The target was an anti-sigma factor antagonist from Lachnospiraceae.

Target sequence: METTWEVKGEDLFVGISGKLDTMNAMDLDEKFNDIPDEVRNIYFDLDGLIYIASAGLRVLYWANEYTEEKGGTAVLRNVSAEVLEILKITGFKDFVNIE

Starting binder sequence: SEEIRREAKRIMMILRIAAFGGTEEEKEEALRRIKERFGASEELVEALRPLLEELMEIFKEKGEASDEEVREYRERIIEALERFQLNQ

This is the structural model for those sequences.
Amino acid sequence: METTWEVKGEDLFVGISGKLDTMNAMDLDEKFNDIPDEVRNIYFDLDGLIYIASAGLRVLYWANEYTEEKGGTAVLRNVSAEVLEILKITGFKDFVNIE
Amino acid sequence: SEEIRREAKRIMMILRIAAFGGTEEEKEEALRRIKERFGASEELVEALRPLLEELMEIFKEKGEASDEEVREYRERIIEALERFQLNQ
Repeated sequence: METTWEVKGEDLFVGISGKLDTMNAMDLDEKFNDIPDEVRNIYFDLDGLIYIASAGLRVLYWANEYTEEKGGTAVLRNVSAEVLEILKITGFKDFVNIE
Repeated sequence: SEEIRREAKRIMMILRIAAFGGTEEEKEEALRRIKERFGASEELVEALRPLLEELMEIFKEKGEASDEEVREYRERIIEALERFQLNQ
């Protein structure tokens, strides 16, 4: 799994590719502990993400909760058909913004 | 109420994520997170446990819950919230 992490003012841009499995989700979760206080919006670029495990969904769930507490939004972009089906099965498609 | 319905949607999503994961560890993590995040009483957690176990069986058997099942379980979550969490 490869990730990118870029803060621009109130916006955090997170790129994720490969498989977001349990171990990779733990690493990503640790990065969110260091999120700057000014961040209100999180934009996930999921181009190249081919699978997401339940632990990865938990990370995305809590990222969305963070943005709601800050009065912002979380957005998922470039979601593959395979990952989109997982988001449907778990209810994420109706919970977060998907562009 | 509107707040209880929003909480039920959030709880239902946590349960569906855990059911997708399908393991005992995922189940116990989900219940622990509900207790911590929502300040849920032990009574609420124990009411949600069989719902999650049922959802895990549904996911094991057919890969997902139907729209009707999602609505039914959400209503059961609402009932549990009303019974065990209403006063906080």

All structures and binding effects described here came from computation rather than experiment.

In the first round, G21N with F59Y was predicted to bind more strongly than the starting design. In the binder's third helix, Phe59 had only grazed target Ile89, whereas Tyr59 packed against it and hydrogen-bonded to its backbone. Asn21, in the first helix, made no steady contact. The added tyrosine hydroxyl was thus the likelier cause, though neither substitution was tested alone. Both were kept.

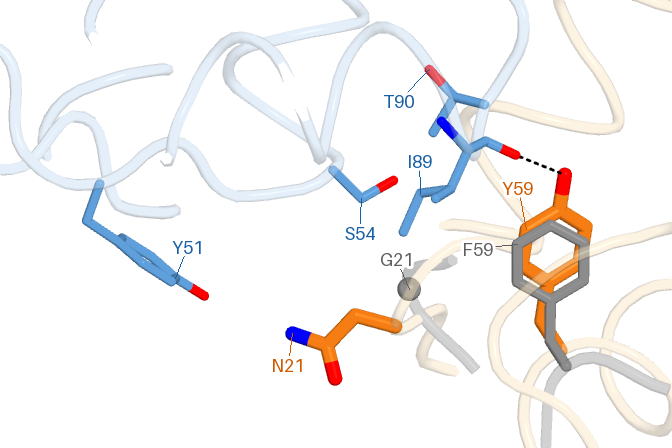
F59Y and G21N near target Tyr51, Ser54, Ile89 and Thr90, with old side chains gray, new ones orange and target residues blue. These views use one predicted model apiece and draw its polar contacts as dashes; the text follows the consensus of the predictions, so the two can differ.

F38M, compared with the running best, produced tighter predicted binding. Phe38, in the binder's second helix, had made no lasting contact, but Met38 packed against target Trp62. The flexible methionine probably reached a surface that the rigid ring could not. It was carried forward, although binder Arg37 lost its salt bridge to target Glu69.

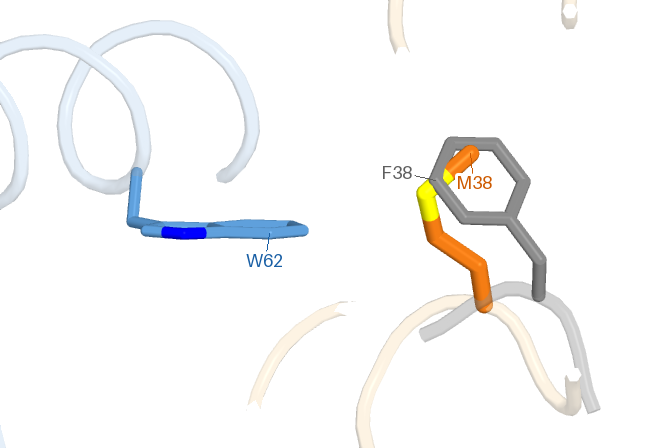
F38M beside target Trp62.

The modeled complex suggested that F20L greatly loosened binding relative to the running best. Phe20, in the binder's first helix, had packed on target Ile86 and Thr90. Leu20 touched Ile89 and Thr90 but not Ile86, suggesting that this hydrophobic patch needed the ring's reach. Phe20 was retained.

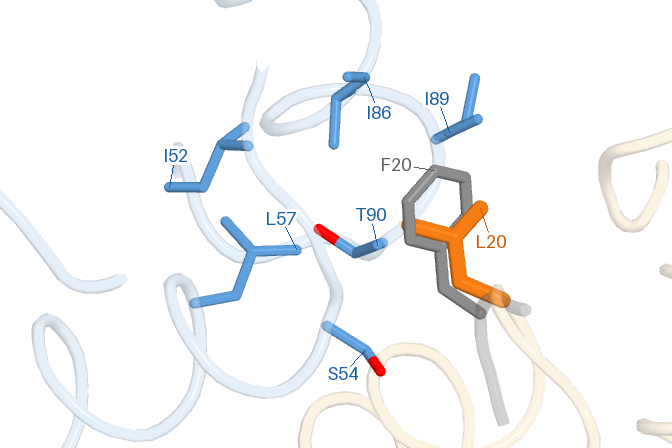
F20L among target Leu57, Ile86, Ile89 and Thr90.

R10H with A18P was predicted to be weaker than the running best, and was dropped. Binder Arg10 had formed salt bridges with target Glu65 and Glu68; the shorter, mostly neutral histidine instead hydrogen-bonded to target Tyr61 and packed on Phe95. Position 18 scarcely met the target either way, but proline may have strained the first helix, so either substitution could have been responsible.

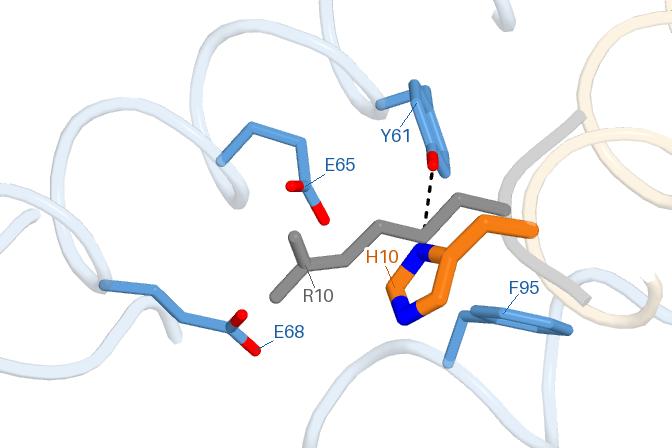
R10H near target Tyr61, Glu65, Glu68 and Phe95.

Together, M13L, I14L and R33Q produced tighter predicted binding than the running best. Both first-helix leucines kept their predecessors' target partners: Tyr61, Gly91, Phe92 and Phe95 for position 13, and Tyr61 and Trp62 for position 14. In the second helix, Arg33 had paired with target Asp29 and packed on Trp62, but lay near the like-charged target Arg58. Gln33 instead hydrogen-bonded to Trp62, while binder Arg37 took over the salt bridge to Asp29. Relief of repulsion was plausible, though the leucines may also have contributed. All three were carried forward.

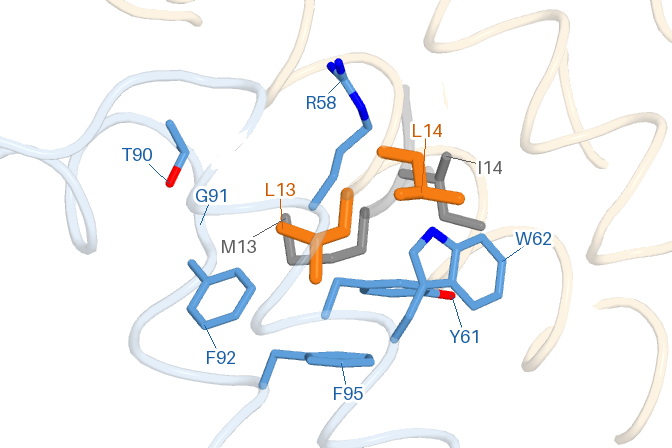
M13L and I14L against target Tyr61, Trp62, Gly91, Phe92 and Phe95.

Modeling suggested that R10K, R16L and A40V greatly loosened binding versus the running best. Binder Lys10 kept the salt bridge to target Glu65 but not to Glu68. Arg16, in the first helix, had hydrogen-bonded to the backbone of target Ile89 and Thr90, which leucine's nonpolar side chain could not do, leaving only packing on Thr90. Loop position 40 stayed out of contact. The lost polar bonds may have explained the decline, and the set was discarded.

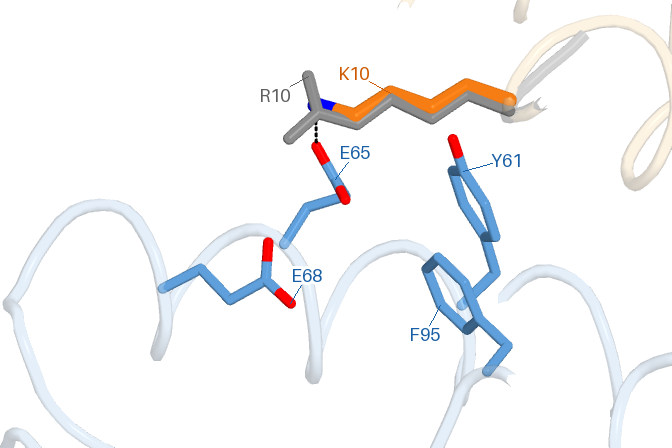
R10K near target Glu65 and Glu68.

F20H with Y59H was predicted to be far weaker than the running best. Binder His20 packed on target Ile89 and Thr90 but lost Ile86, and His59 lost both the packing and the backbone hydrogen bond at Ile89. Smaller, more polar rings apparently suited this hydrophobic patch poorly, and neither was adopted.

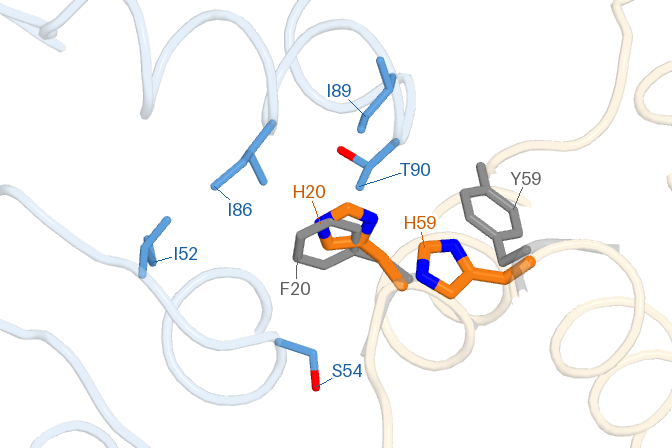
F20H and Y59H around target Ile86, Ile89 and Thr90.

N21E with L48V, compared with the running best, gave roughly equivalent predicted binding. Binder Asn21 had only brushed the target, whereas Glu21 packed on target Ser54 and hydrogen-bonded to its side chain and backbone. Position 48, in the third helix, stayed clear of the interface. Losses elsewhere, including the salt bridge from binder Arg10 to target Glu68, may have offset the new bonds. The running best stood.

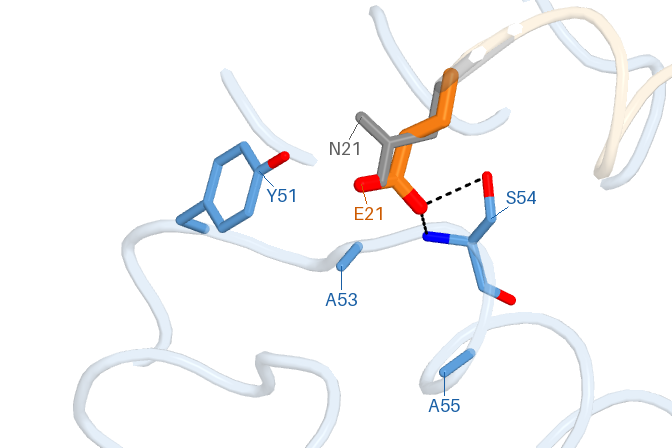
N21E near target Tyr51, Ala53, Ser54 and Ala55.

The modeled complex suggested that R10K with A30K bound much more loosely than the running best. Here binder Lys10 preserved the salt bridges to target Glu65 and Glu68. Lys30, however, replaced a barely contacting alanine in the second helix and put a positive charge beside target Arg58. Repulsion was a reasonable explanation, but R10K could not be cleared, since both sets containing it fared poorly. Neither substitution was kept.

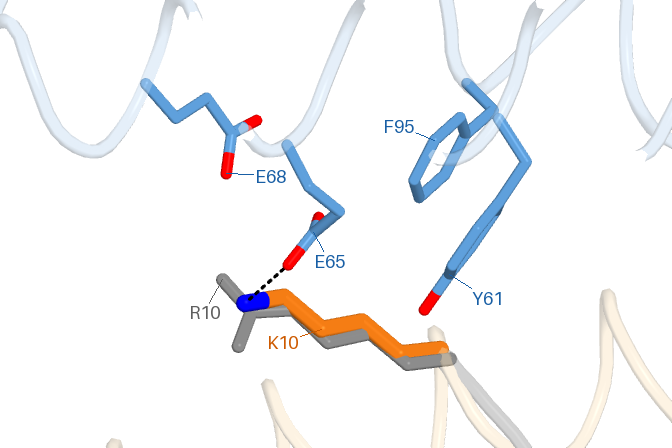
R10K with target Tyr61, Glu65, Glu68 and Phe95.

F20L, E29L and G63N together were predicted to be weaker than the running best, and were set aside. Binder Leu20 again missed target Ile86, although its backbone hydrogen-bonded to target Ser54. Leu29 largely gave up the packing of binder Glu29 on target Arg58, along with a complementary charge. Loop position 63 only skimmed target Ile89 before and after. The contacts did not clearly explain why this decline was milder than with F20L alone.

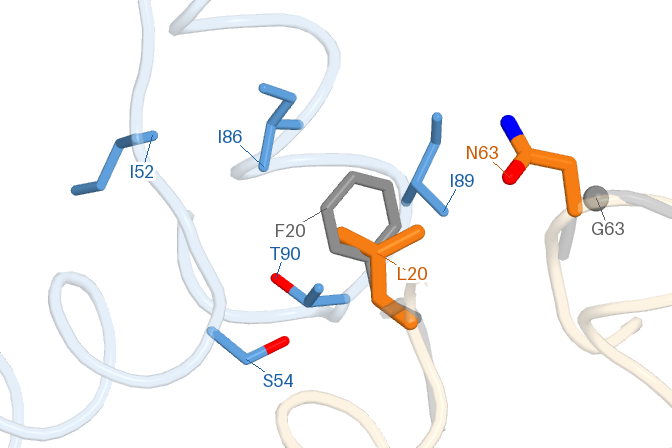
F20L and G63N near target Ser54, Ile86, Ile89 and Thr90.

N21K produced predicted binding about equivalent to the running best. Binder Asn21 had lightly touched target Tyr51, Ala53 and Ser54, and Lys21 made no steady contact. With the glutamate result, this suggested a peripheral position that tolerated either charge. Asn21 remained.

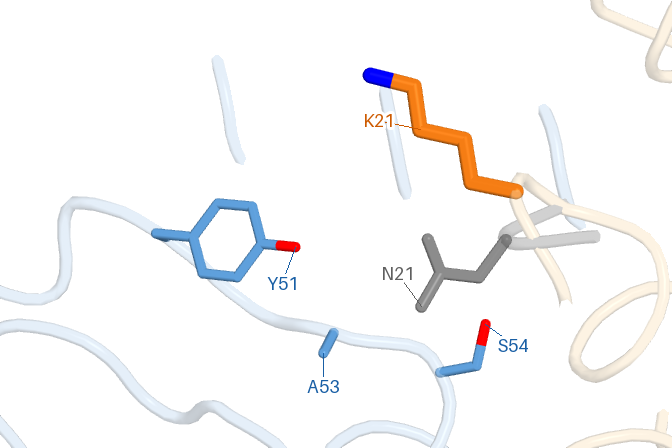
N21K near target Tyr51, Ala53 and Ser54.

Modeling suggested that F20S loosened binding versus the running best. The small, polar serine gave up the binder's packing at this position on target Ile86 and Ile89 and hardly reached Thr90. This again favored keeping phenylalanine, though the contacts left unexplained why serine cost less than leucine alone had.

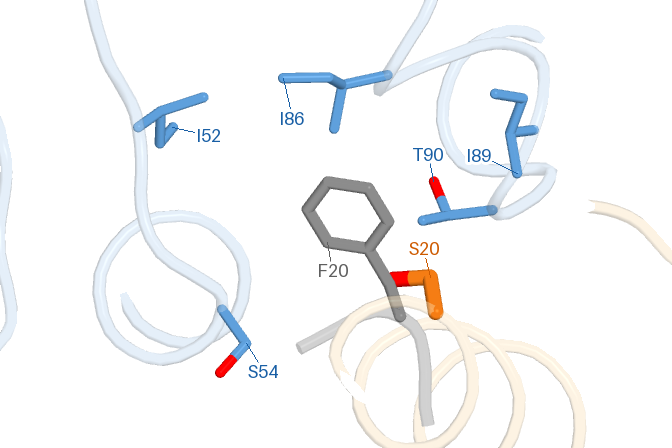
F20S facing target Ile86, Ile89 and Thr90.

R10E with L14N was predicted to be far weaker than the running best. Binder Glu10 replaced the salt bridges with a like charge next to target Glu65. Asn14 still packed on target Tyr61 but lost Trp62. Both charge repulsion and a polar group on an aromatic surface could have hurt, and the pair was dropped.

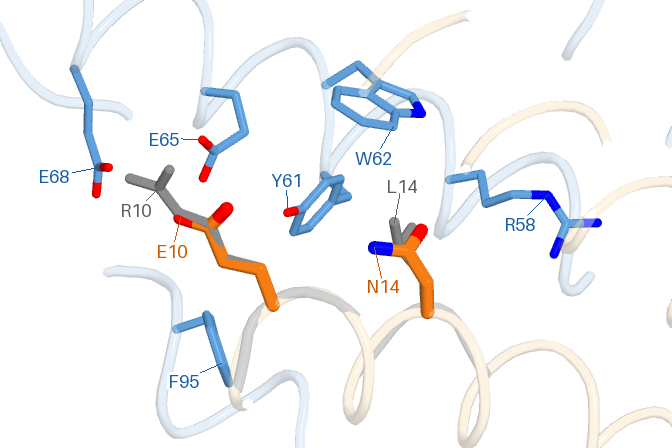
R10E and L14N near target Tyr61, Trp62, Glu65 and Glu68.

L14M, R16V and F20L, compared with the running best, produced much looser predicted binding. Binder Met14 kept target Tyr61 but exchanged Trp62 for Arg58. Val16 packed on target Thr90 without arginine's backbone hydrogen bonds, and Leu20 made only glancing contacts. Because F20L had been costly alone, the effect of the other two remained uncertain. None was kept.

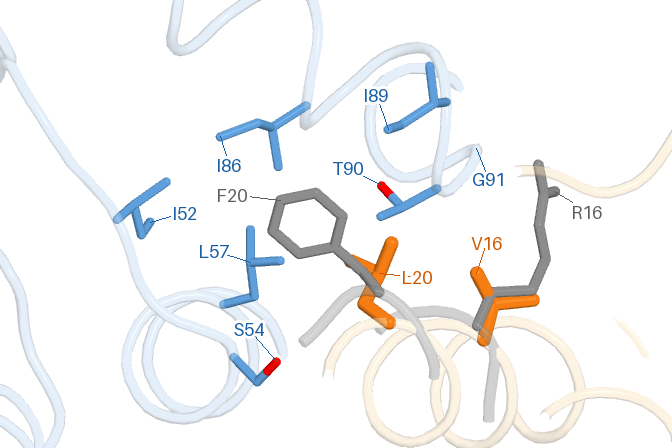
F20L and R16V near target Ile86, Ile89, Thr90 and Gly91.

The modeled complex suggested that E64F left binding essentially unchanged from the running best. Glutamate and phenylalanine at this binder loop position both packed on target Ile89, so the ring seemed to add little. Glu64 stayed.

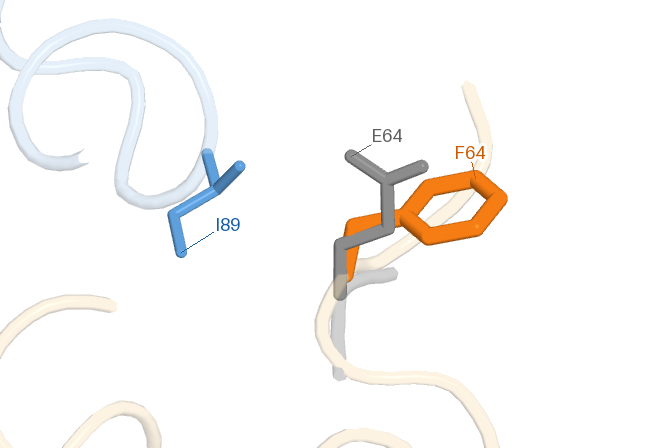
E64F beside target Ile89.

R16F with E64Y was predicted to be far weaker than the running best, and was not adopted. Binder Phe16 lost the hydrogen bonds to the backbone of target Ile89 and Thr90 and barely met Thr90, while Tyr64 drew back from Ile89. Since position 64 had tolerated an aromatic ring, losing Arg16 was the likelier cause.

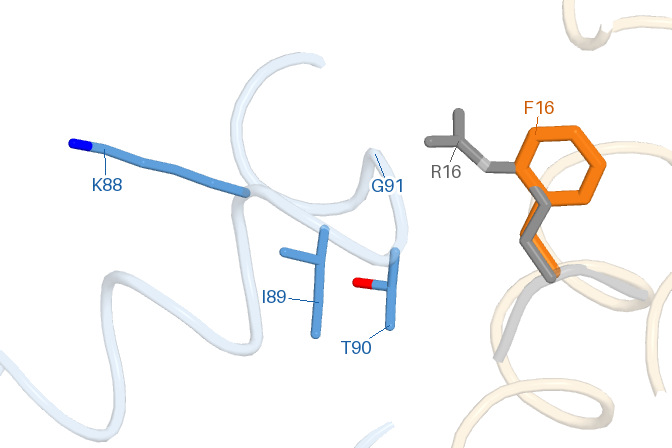
R16F near target Lys88, Ile89, Thr90 and Gly91.

The best design overall carried M13L, I14L, G21N, R33Q, F38M and F59Y. It was predicted to bind far more strongly than the starting design, with a confidently modeled interface.

Final binder sequence: SEEIRREAKRIMLLLRIAAFNGTEEEKEEALRQIKERMGASEELVEALRPLLEELMEIYKEKGEASDEEVREYRERIIEALERFQLNQ

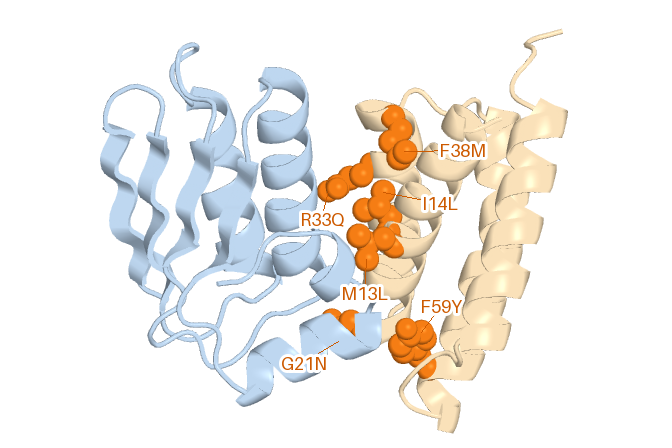
The final complex, with the target pale blue, the binder pale orange and side chains that differ from the start as orange spheres.

The predictions favored a binder whose first helix laid hydrophobic side chains along the target: leucines at 13 and 14 around target Tyr61, Ile17 against Leu57 and Phe92, and phenylalanine at 20 reaching Ile86, Ile89 and Thr90. Around these, they favored arginine at binder position 10 for target Glu65 and Glu68, and the hydrogen-bond donors Arg16 and Tyr59 for the target backbone around Ile89, although these were only tested in combinations. Target Trp62 was well served by binder Met38 and neutral Gln33, while binder positions 21 and 64 tolerated change. The modeled results argued against smaller side chains at 20, nonpolar ones at 16, negative charge facing target Glu65 and, more tentatively, positive charge beside target Arg58.